Scientist: The target is SasA, a predicted cell-wall-anchored protein from Campylobacterales, possibly just one domain: MFENCQNFDQPLDEWDVSSVESMYGMFQHCEYFDQPLDDWDVSSVKDMFCMFDGCKRFNQPLNDWDTSSVENMGCMFRDCSSFNQPLDNWDTSNVAKMGQMFSGCSRFNQNIDRWRISKVREAHSMFSGCDSLARRSRWYPD

The starting binder is an 80-residue minibinder: NNYTEELRKELKEFLQKSIKKIEEIKSKSKVKNLRSVIEFILNILREIHKRGESSLSLESVQKIVFAHIELFEAQLRKAQ

Folding the sequences together gives this model.
Amino acid sequence: MFENCQNFDQPLDEWDVSSVESMYGMFQHCEYFDQPLDDWDVSSVKDMFCMFDGCKRFNQPLNDWDTSSVENMGCMFRDCSSFNQPLDNWDTSNVAKMGQMFSGCSRFNQNIDRWRISKVREAHSMFSGCDSLARRSRWYPD
Amino acid sequence: NNYTEELRKELKEFLQKSIKKIEEIKSKSKVKNLRSVIEFILNILREIHKRGESSLSLESVQKIVFAHIELFEAQLRKAQ
Repeated sequence: MFENCQNFDQPLDEWDVSSVESMYGMFQHCEYFDQPLDDWDVSSVKDMFCMFDGCKRFNQPLNDWDTSSVENMGCMFRDCSSFNQPLDNWDTSNVAKMGQMFSGCSRFNQNIDRWRISKVREAHSMFSGCDSLARRSRWYPD
Repeated sequence: NNYTEELRKELKEFLQKSIKKIEEIKSKSKVKNLRSVIEFILNILREIHKRGESSLSLESVQKIVFAHIELFEAQLRKAQ
């Protein structure tokens, strides 16, 4: 467990991430992580693979993120069992990978039908274990 | 299974060197806000190092470490 990720005294939302291109596994396995990130400028980020994988307590608003450069969202919220925030404003037009993105998000129940999926080539097991999800997105083939 | 253990040794050495380098910068840092960023990154790298032989591939750990180093370098540039 990455329990030490939760003991920072300083808010992370003050960090300047505007030039960062990779958030690959940035908070992976930080089980207790739940800090505000909504002010982060993620417009340069291309890779969010596993960014919050295993963040069981995480439930912060992210809907204002500029995701237009992101290409990989695979496993991004895997096992985020507390996560239930709107994501309908996300620009997913460049995303190629979404496999397991919400796998194990037992509380997730948000409408993402507006997402553009034309470049998506991996989306397997995207909603496995989403026990609170009333209906899978219309664009999801299973 | 010897090549798998050789890869894990390489990862362990890479993580150890990365942690030492960041610790040296932390000890010499004059900017307080940079210290909290460095401590965050060190905690994650220490946890990866502690768990490094388990479920993560060498490629995945390298990508995680490089992303954290990029975050650290971005804070250094903004602190100047």

Where do they meet?

Colleague: On the target's N-terminal loops. Binder helix 2 covers target Cys5, Phe8 and Trp15, while helix 3 runs from target Trp15 to Met26. Every structure and outcome here is computed, not measured.

Scientist: In the first trial, would Ser60His outcompete the starting design?

Colleague: Yes, by a large predicted margin, making it the incumbent. This helix 3 serine hydrogen-bonds to target Tyr24. Histidine keeps that bond, rests against the tyrosine and adds a bond to target Gln28, so its longer reach and polar ring probably both help.

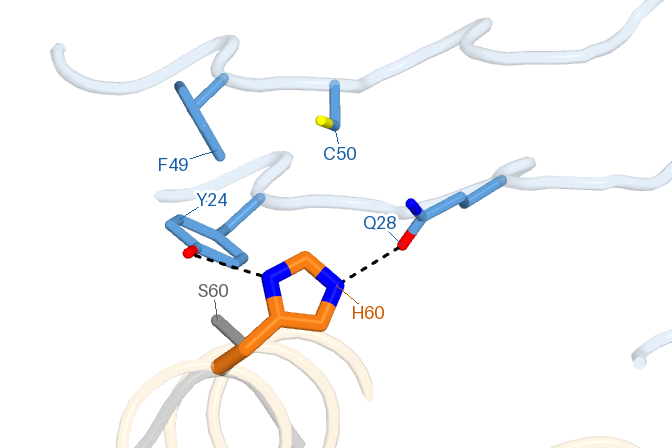
Ser60His near target Tyr24 and Gln28, with the old side chain gray, the new one orange and target residues blue. Throughout, dashed lines are the polar contacts of just the one model drawn; the text follows the consensus of the predictions, so the two can differ.

Scientist: Should I expect Lys28Gln + Leu56Ser to boost binding?

Colleague: Yes, a boost is predicted, and both carry forward. Position 28 in helix 1 has no lasting target contact either way, and loop residue 56 gives up a faint touch on target Met1. The contacts don't explain the gain.

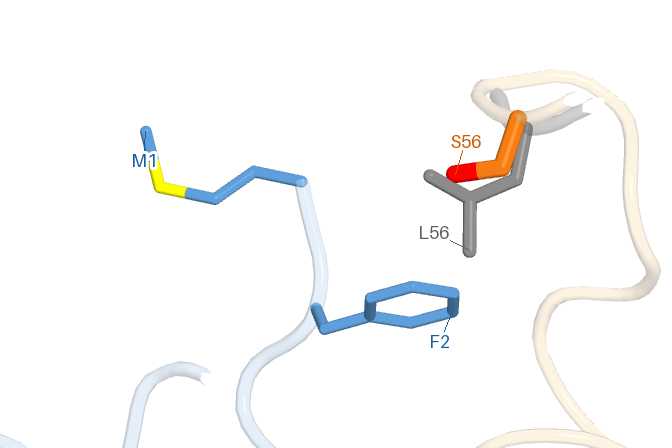
Leu56Ser beside target Met1 and Phe2.

Scientist: What does Asn1Gln do to complex formation?

Colleague: It is predicted to leave it unaffected, so the incumbent stays. Neither amide at the binder's N-terminus engages the target.

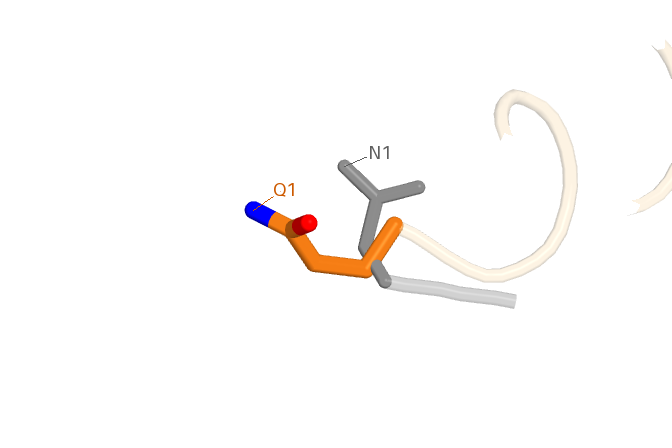
Asn1Gln, with no target residue near enough to draw.

Scientist: Would Lys21Arg + Ile41Val + Ser57Pro beat the incumbent?

Colleague: Yes, it is predicted to, and all three are kept. Val41 in helix 2 meets target Met1, which isoleucine did not; helix 1 position 21 and loop position 57 stay off the interface. The binder shifts, and its Asn33 now hydrogen-bonds to target Trp15 and the Pro11 backbone. The new seating may be the benefit, but no single change can take credit.

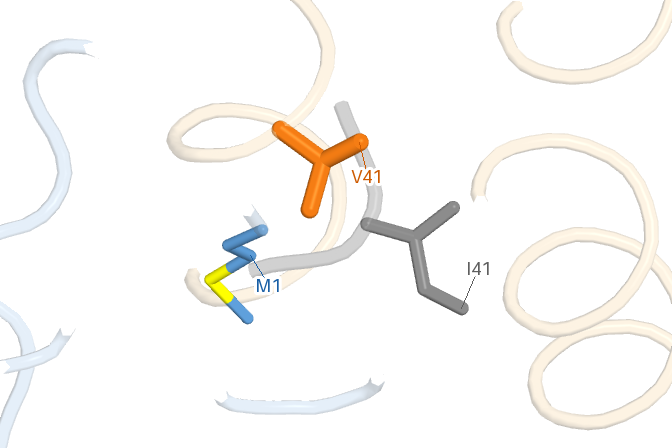
Ile41Val beside target Met1.

Scientist: Should Leu71Met strengthen binding?

Colleague: No, expect no difference, and leucine stays. In helix 3 it lies against target Trp15 and Met26. Methionine also reaches target Val17, Met23 and Trp40, but leucine apparently serves this hydrophobic pocket just as well.

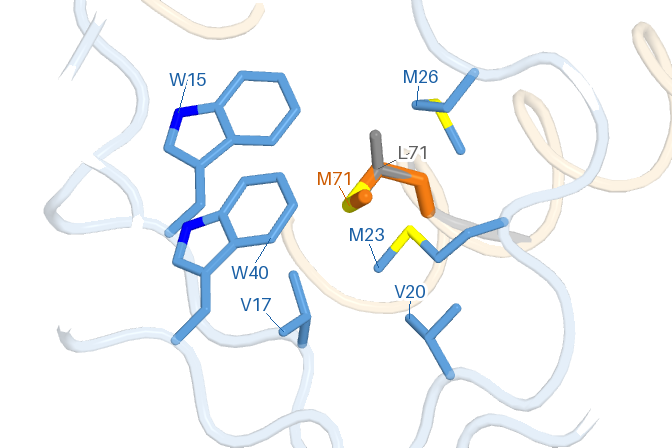
Leu71Met among target Trp15, Val17, Met23, Met26 and Trp40.

Scientist: How does Ala67Glu affect complex formation?

Colleague: It is predicted to be strongly disfavored, so we keep alanine. This helix 3 residue sits against target Ser22, and with glutamate no reliable binding arrangement emerges. A long, charged side chain probably cannot fit there.

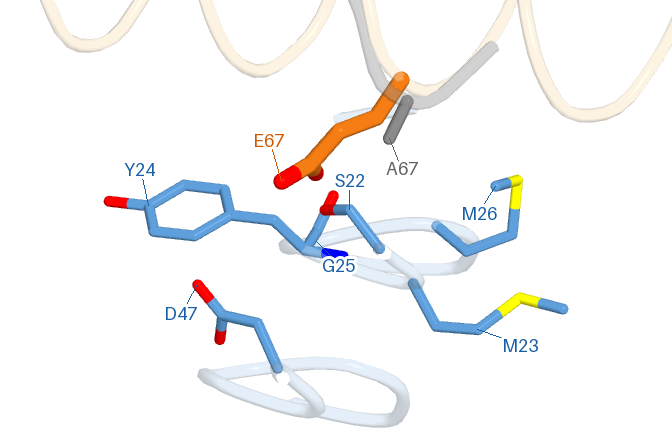
Ala67Glu laid onto the earlier pose, near target Ser22, Met23 and Tyr24.

Scientist: Would Ile48Val + Ser54Gly + Leu71Gln outcompete the incumbent?

Colleague: No, it is predicted to lose badly, with no dependable placement. In the incumbent, Ile48 in helix 2 touches target Phe2 and Glu3, loop Ser54 hydrogen-bonds to that glutamate, and Leu71 occupies the hydrophobic pocket. Shortening the first, removing a hydroxyl and making the last polar could each hurt.

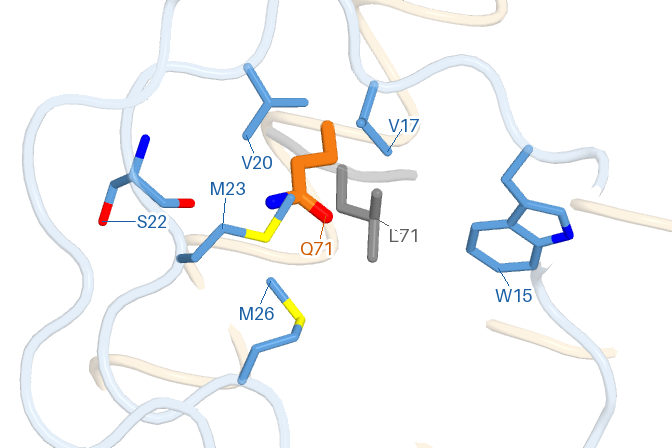
Leu71Gln laid onto the earlier pose, near target Trp15 and Met26.

Scientist: Should I expect a boost from Val37Trp?

Colleague: No, expect a decline; valine stays. It nestles against target Phe8, Gln10 and Trp15 from helix 2. Tryptophan keeps the last but trades the others for target Cys5 and Phe27, while binder Ser36 loses its bond to target Gln10. The bulk seems to unsettle neighboring contacts.

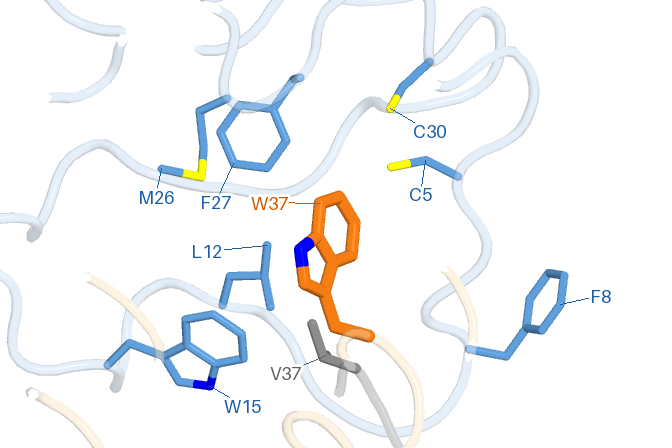
Val37Trp among target Cys5, Phe8, Trp15 and Phe27.

Scientist: What is the forecast for Asn33Trp + Leu34Tyr + His60Ala?

Colleague: Complex formation is predicted to be heavily disfavored, and none is kept. In helix 2, Trp33 replaces asparagine's hydrogen bonds with packing against target Pro11, Leu12 and Trp15, while Tyr34 touches that tryptophan as leucine did. Ala60 only grazes target Tyr24 and loses histidine's bonds. Sacrificing polar anchors on both helices is a plausible cause.

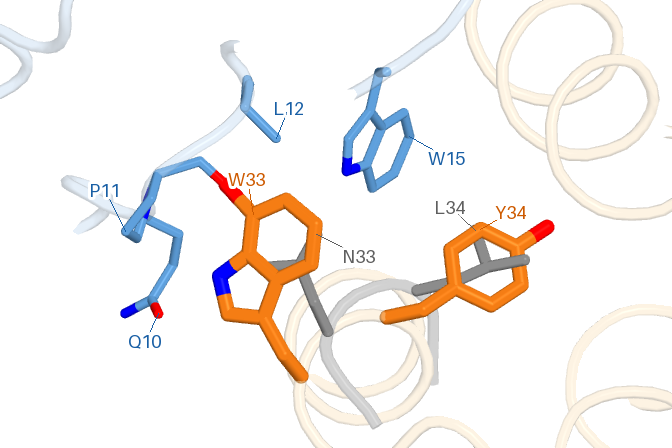
Asn33Trp + Leu34Tyr near target Pro11, Leu12 and Trp15.

Scientist: Would Ser55Glu outcompete the incumbent?

Colleague: Plausibly not; they look evenly matched in the prediction, so serine stays. This loop residue hydrogen-bonds to target Glu3. Glutamate loses those bonds and puts like charges together, though it still touches the target. The contacts leave that tolerance unexplained.

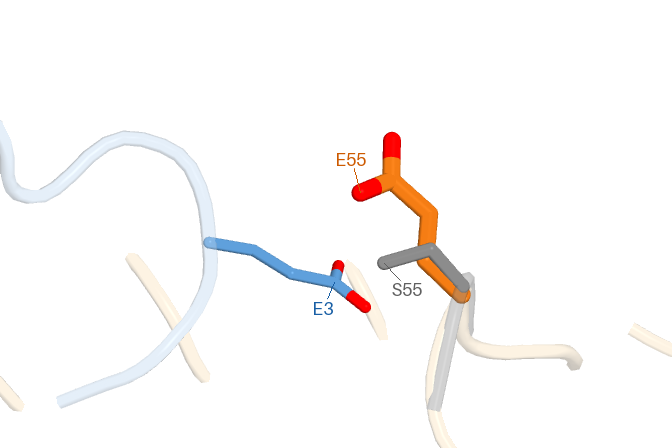
Ser55Glu beside target Glu3.

Scientist: Should Glu70Asp + Gln75Ala + Lys78Met improve binding?

Colleague: No, a decline is expected, and the incumbent holds. All lie in helix 3. The shorter Asp70 keeps a bond to target Glu21's backbone but loses the one to Ser22's. Ala75 cannot bond to target Asp16's backbone, and Met78 touches target Trp15 and Asp16 but offers no positive charge. The lost polar interactions may add up.

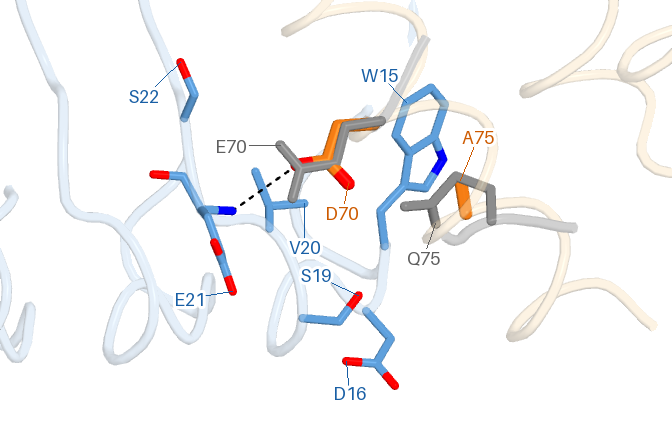
Glu70Asp + Gln75Ala near target Trp15, Asp16, Glu21 and Ser22.

Scientist: What would Val37Phe + Lys63Tyr do to complex formation?

Colleague: It is predicted to be disfavored, so both are dropped. Tyr63 in helix 3 leans on target Tyr24 as lysine did. Phe37 exchanges target Gln10 for Phe27, and binder Asn33 lets go of target Trp15. This echoes Val37Trp and suggests crowding, although Tyr63 could contribute.

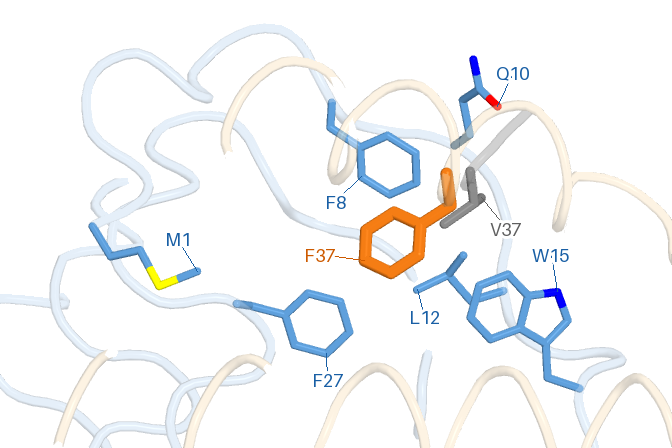
Val37Phe among target Phe8, Gln10, Trp15 and Phe27.

Scientist: Would Ile48Glu beat the incumbent?

Colleague: No, it is predicted to fall far behind, so isoleucine stays. The binder shifts, and position 48 leaves target Phe2 and Glu3, bonding to target Gln28 and approaching the like-charged Asp53. Binder Asn33 loses its anchoring too. A carboxylate probably suits neither the aromatic ring nor the acid that isoleucine touches.

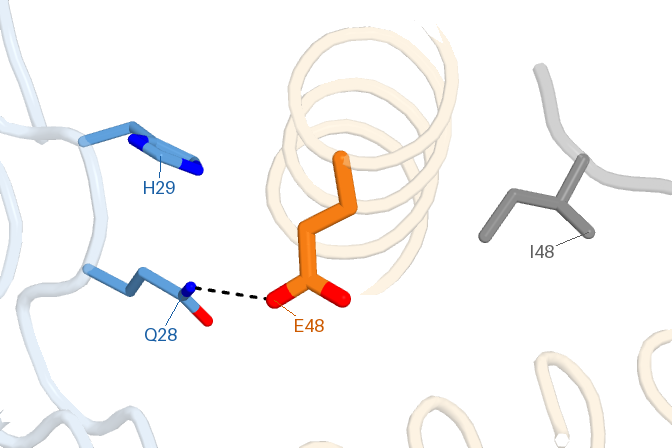
Ile48Glu near target Gln28 and His29, with the old binder laid onto the new pose.

Scientist: Should I expect Asn33Gln + Ser55Lys to boost binding?

Colleague: No, expect a steep decline; neither is kept. The binder moves, and Gln33 retains a bond to target Trp15 but misses the Pro11 backbone. Lys55 loses serine's hold on target Glu3 despite its opposite charge. Since position 55 tolerates glutamate, I suspect the longer amide at 33, but it isn't isolated.

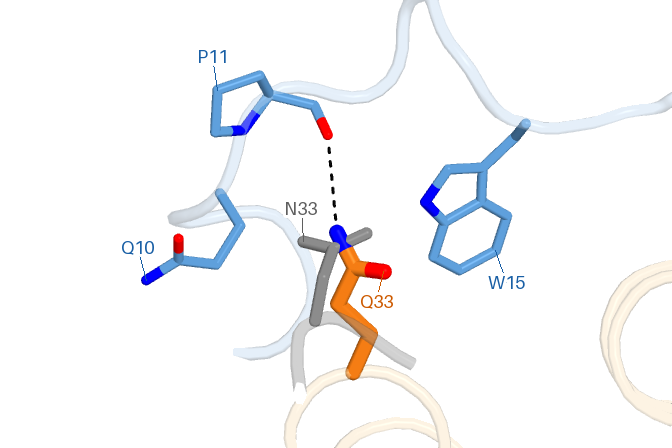
Asn33Gln near target Gln10, Pro11 and Trp15.

Scientist: How does complex formation fare with Asn33Trp + Ser54His + Ala67Thr?

Colleague: It is predicted to suffer greatly, with no trustworthy pose, and the incumbent stays. Bulky rings replace the small residues that bond to target Pro11, Trp15 and Glu3, and threonine adds a branch beside target Ser22. Crowding at any of these could be responsible.

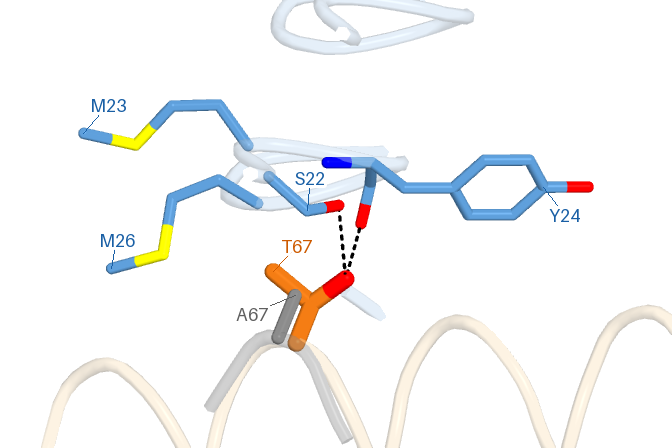
Ala67Thr near target Ser22, Met23, Tyr24 and Met26.

Scientist: Would Asn33Met + Leu71Tyr outcompete the incumbent?

Colleague: No, it is predicted to lose heavily, and its placement is uncertain. Methionine lacks asparagine's hydrogen-bonding amide, and tyrosine may be too large or polar for leucine's pocket by target Trp15 and Met26. Their effects cannot be separated.

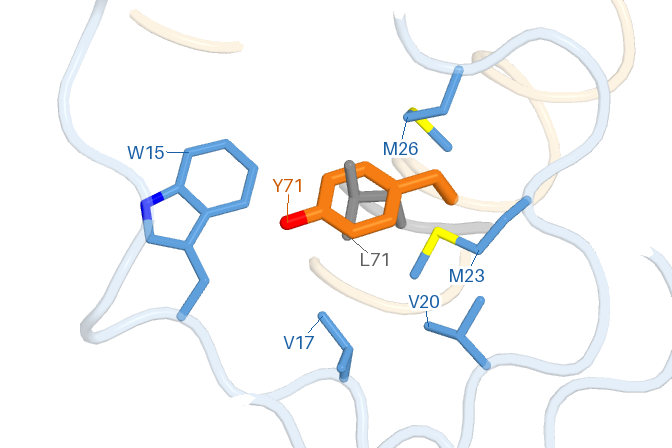
Leu71Tyr laid onto the earlier pose, near target Trp15 and Met26.

Scientist: Which design is best overall?

Colleague: The one carrying Lys21Arg + Lys28Gln + Ile41Val + Leu56Ser + Ser57Pro + Ser60His, predicted to bind far better than the start, with a confidently modelled interface: NNYTEELRKELKEFLQKSIKRIEEIKSQSKVKNLRSVIEFVLNILREIHKRGESSSPLEHVQKIVFAHIELFEAQLRKAQ

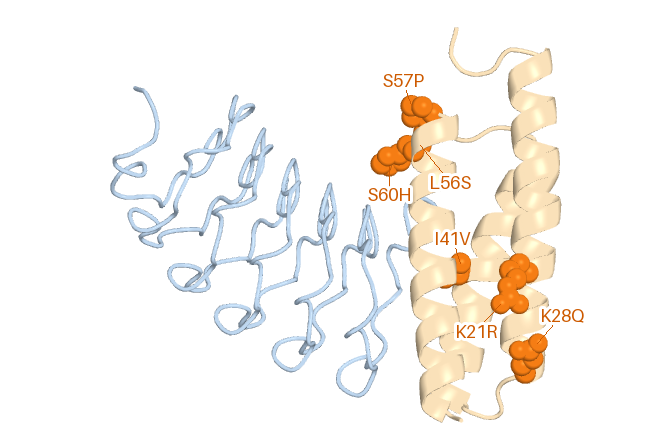
The final complex, target pale blue and binder pale orange, with side chains that differ from the start as orange spheres.

Scientist: What does this target want from a binder?

Colleague: The predictions favor closely fitting hydrophobic side chains: compact Val37 by target Phe8 and Trp15, Ile48 by target Phe2, leucine or methionine at 71 by target Met26, and little Ala67 against target Ser22.

Around these, they favor polar anchors, most clearly His60 for target Tyr24 and Gln28. Asn33 for target Pro11 and Trp15, Ser54 for target Glu3, and Glu70 and Gln75 for the target backbone also look worth keeping, though that evidence comes from combined changes.

They argue against glutamate at binder positions 48 and 67, aromatic bulk at 37, and trading hydrogen bonds for extra hydrophobic surface.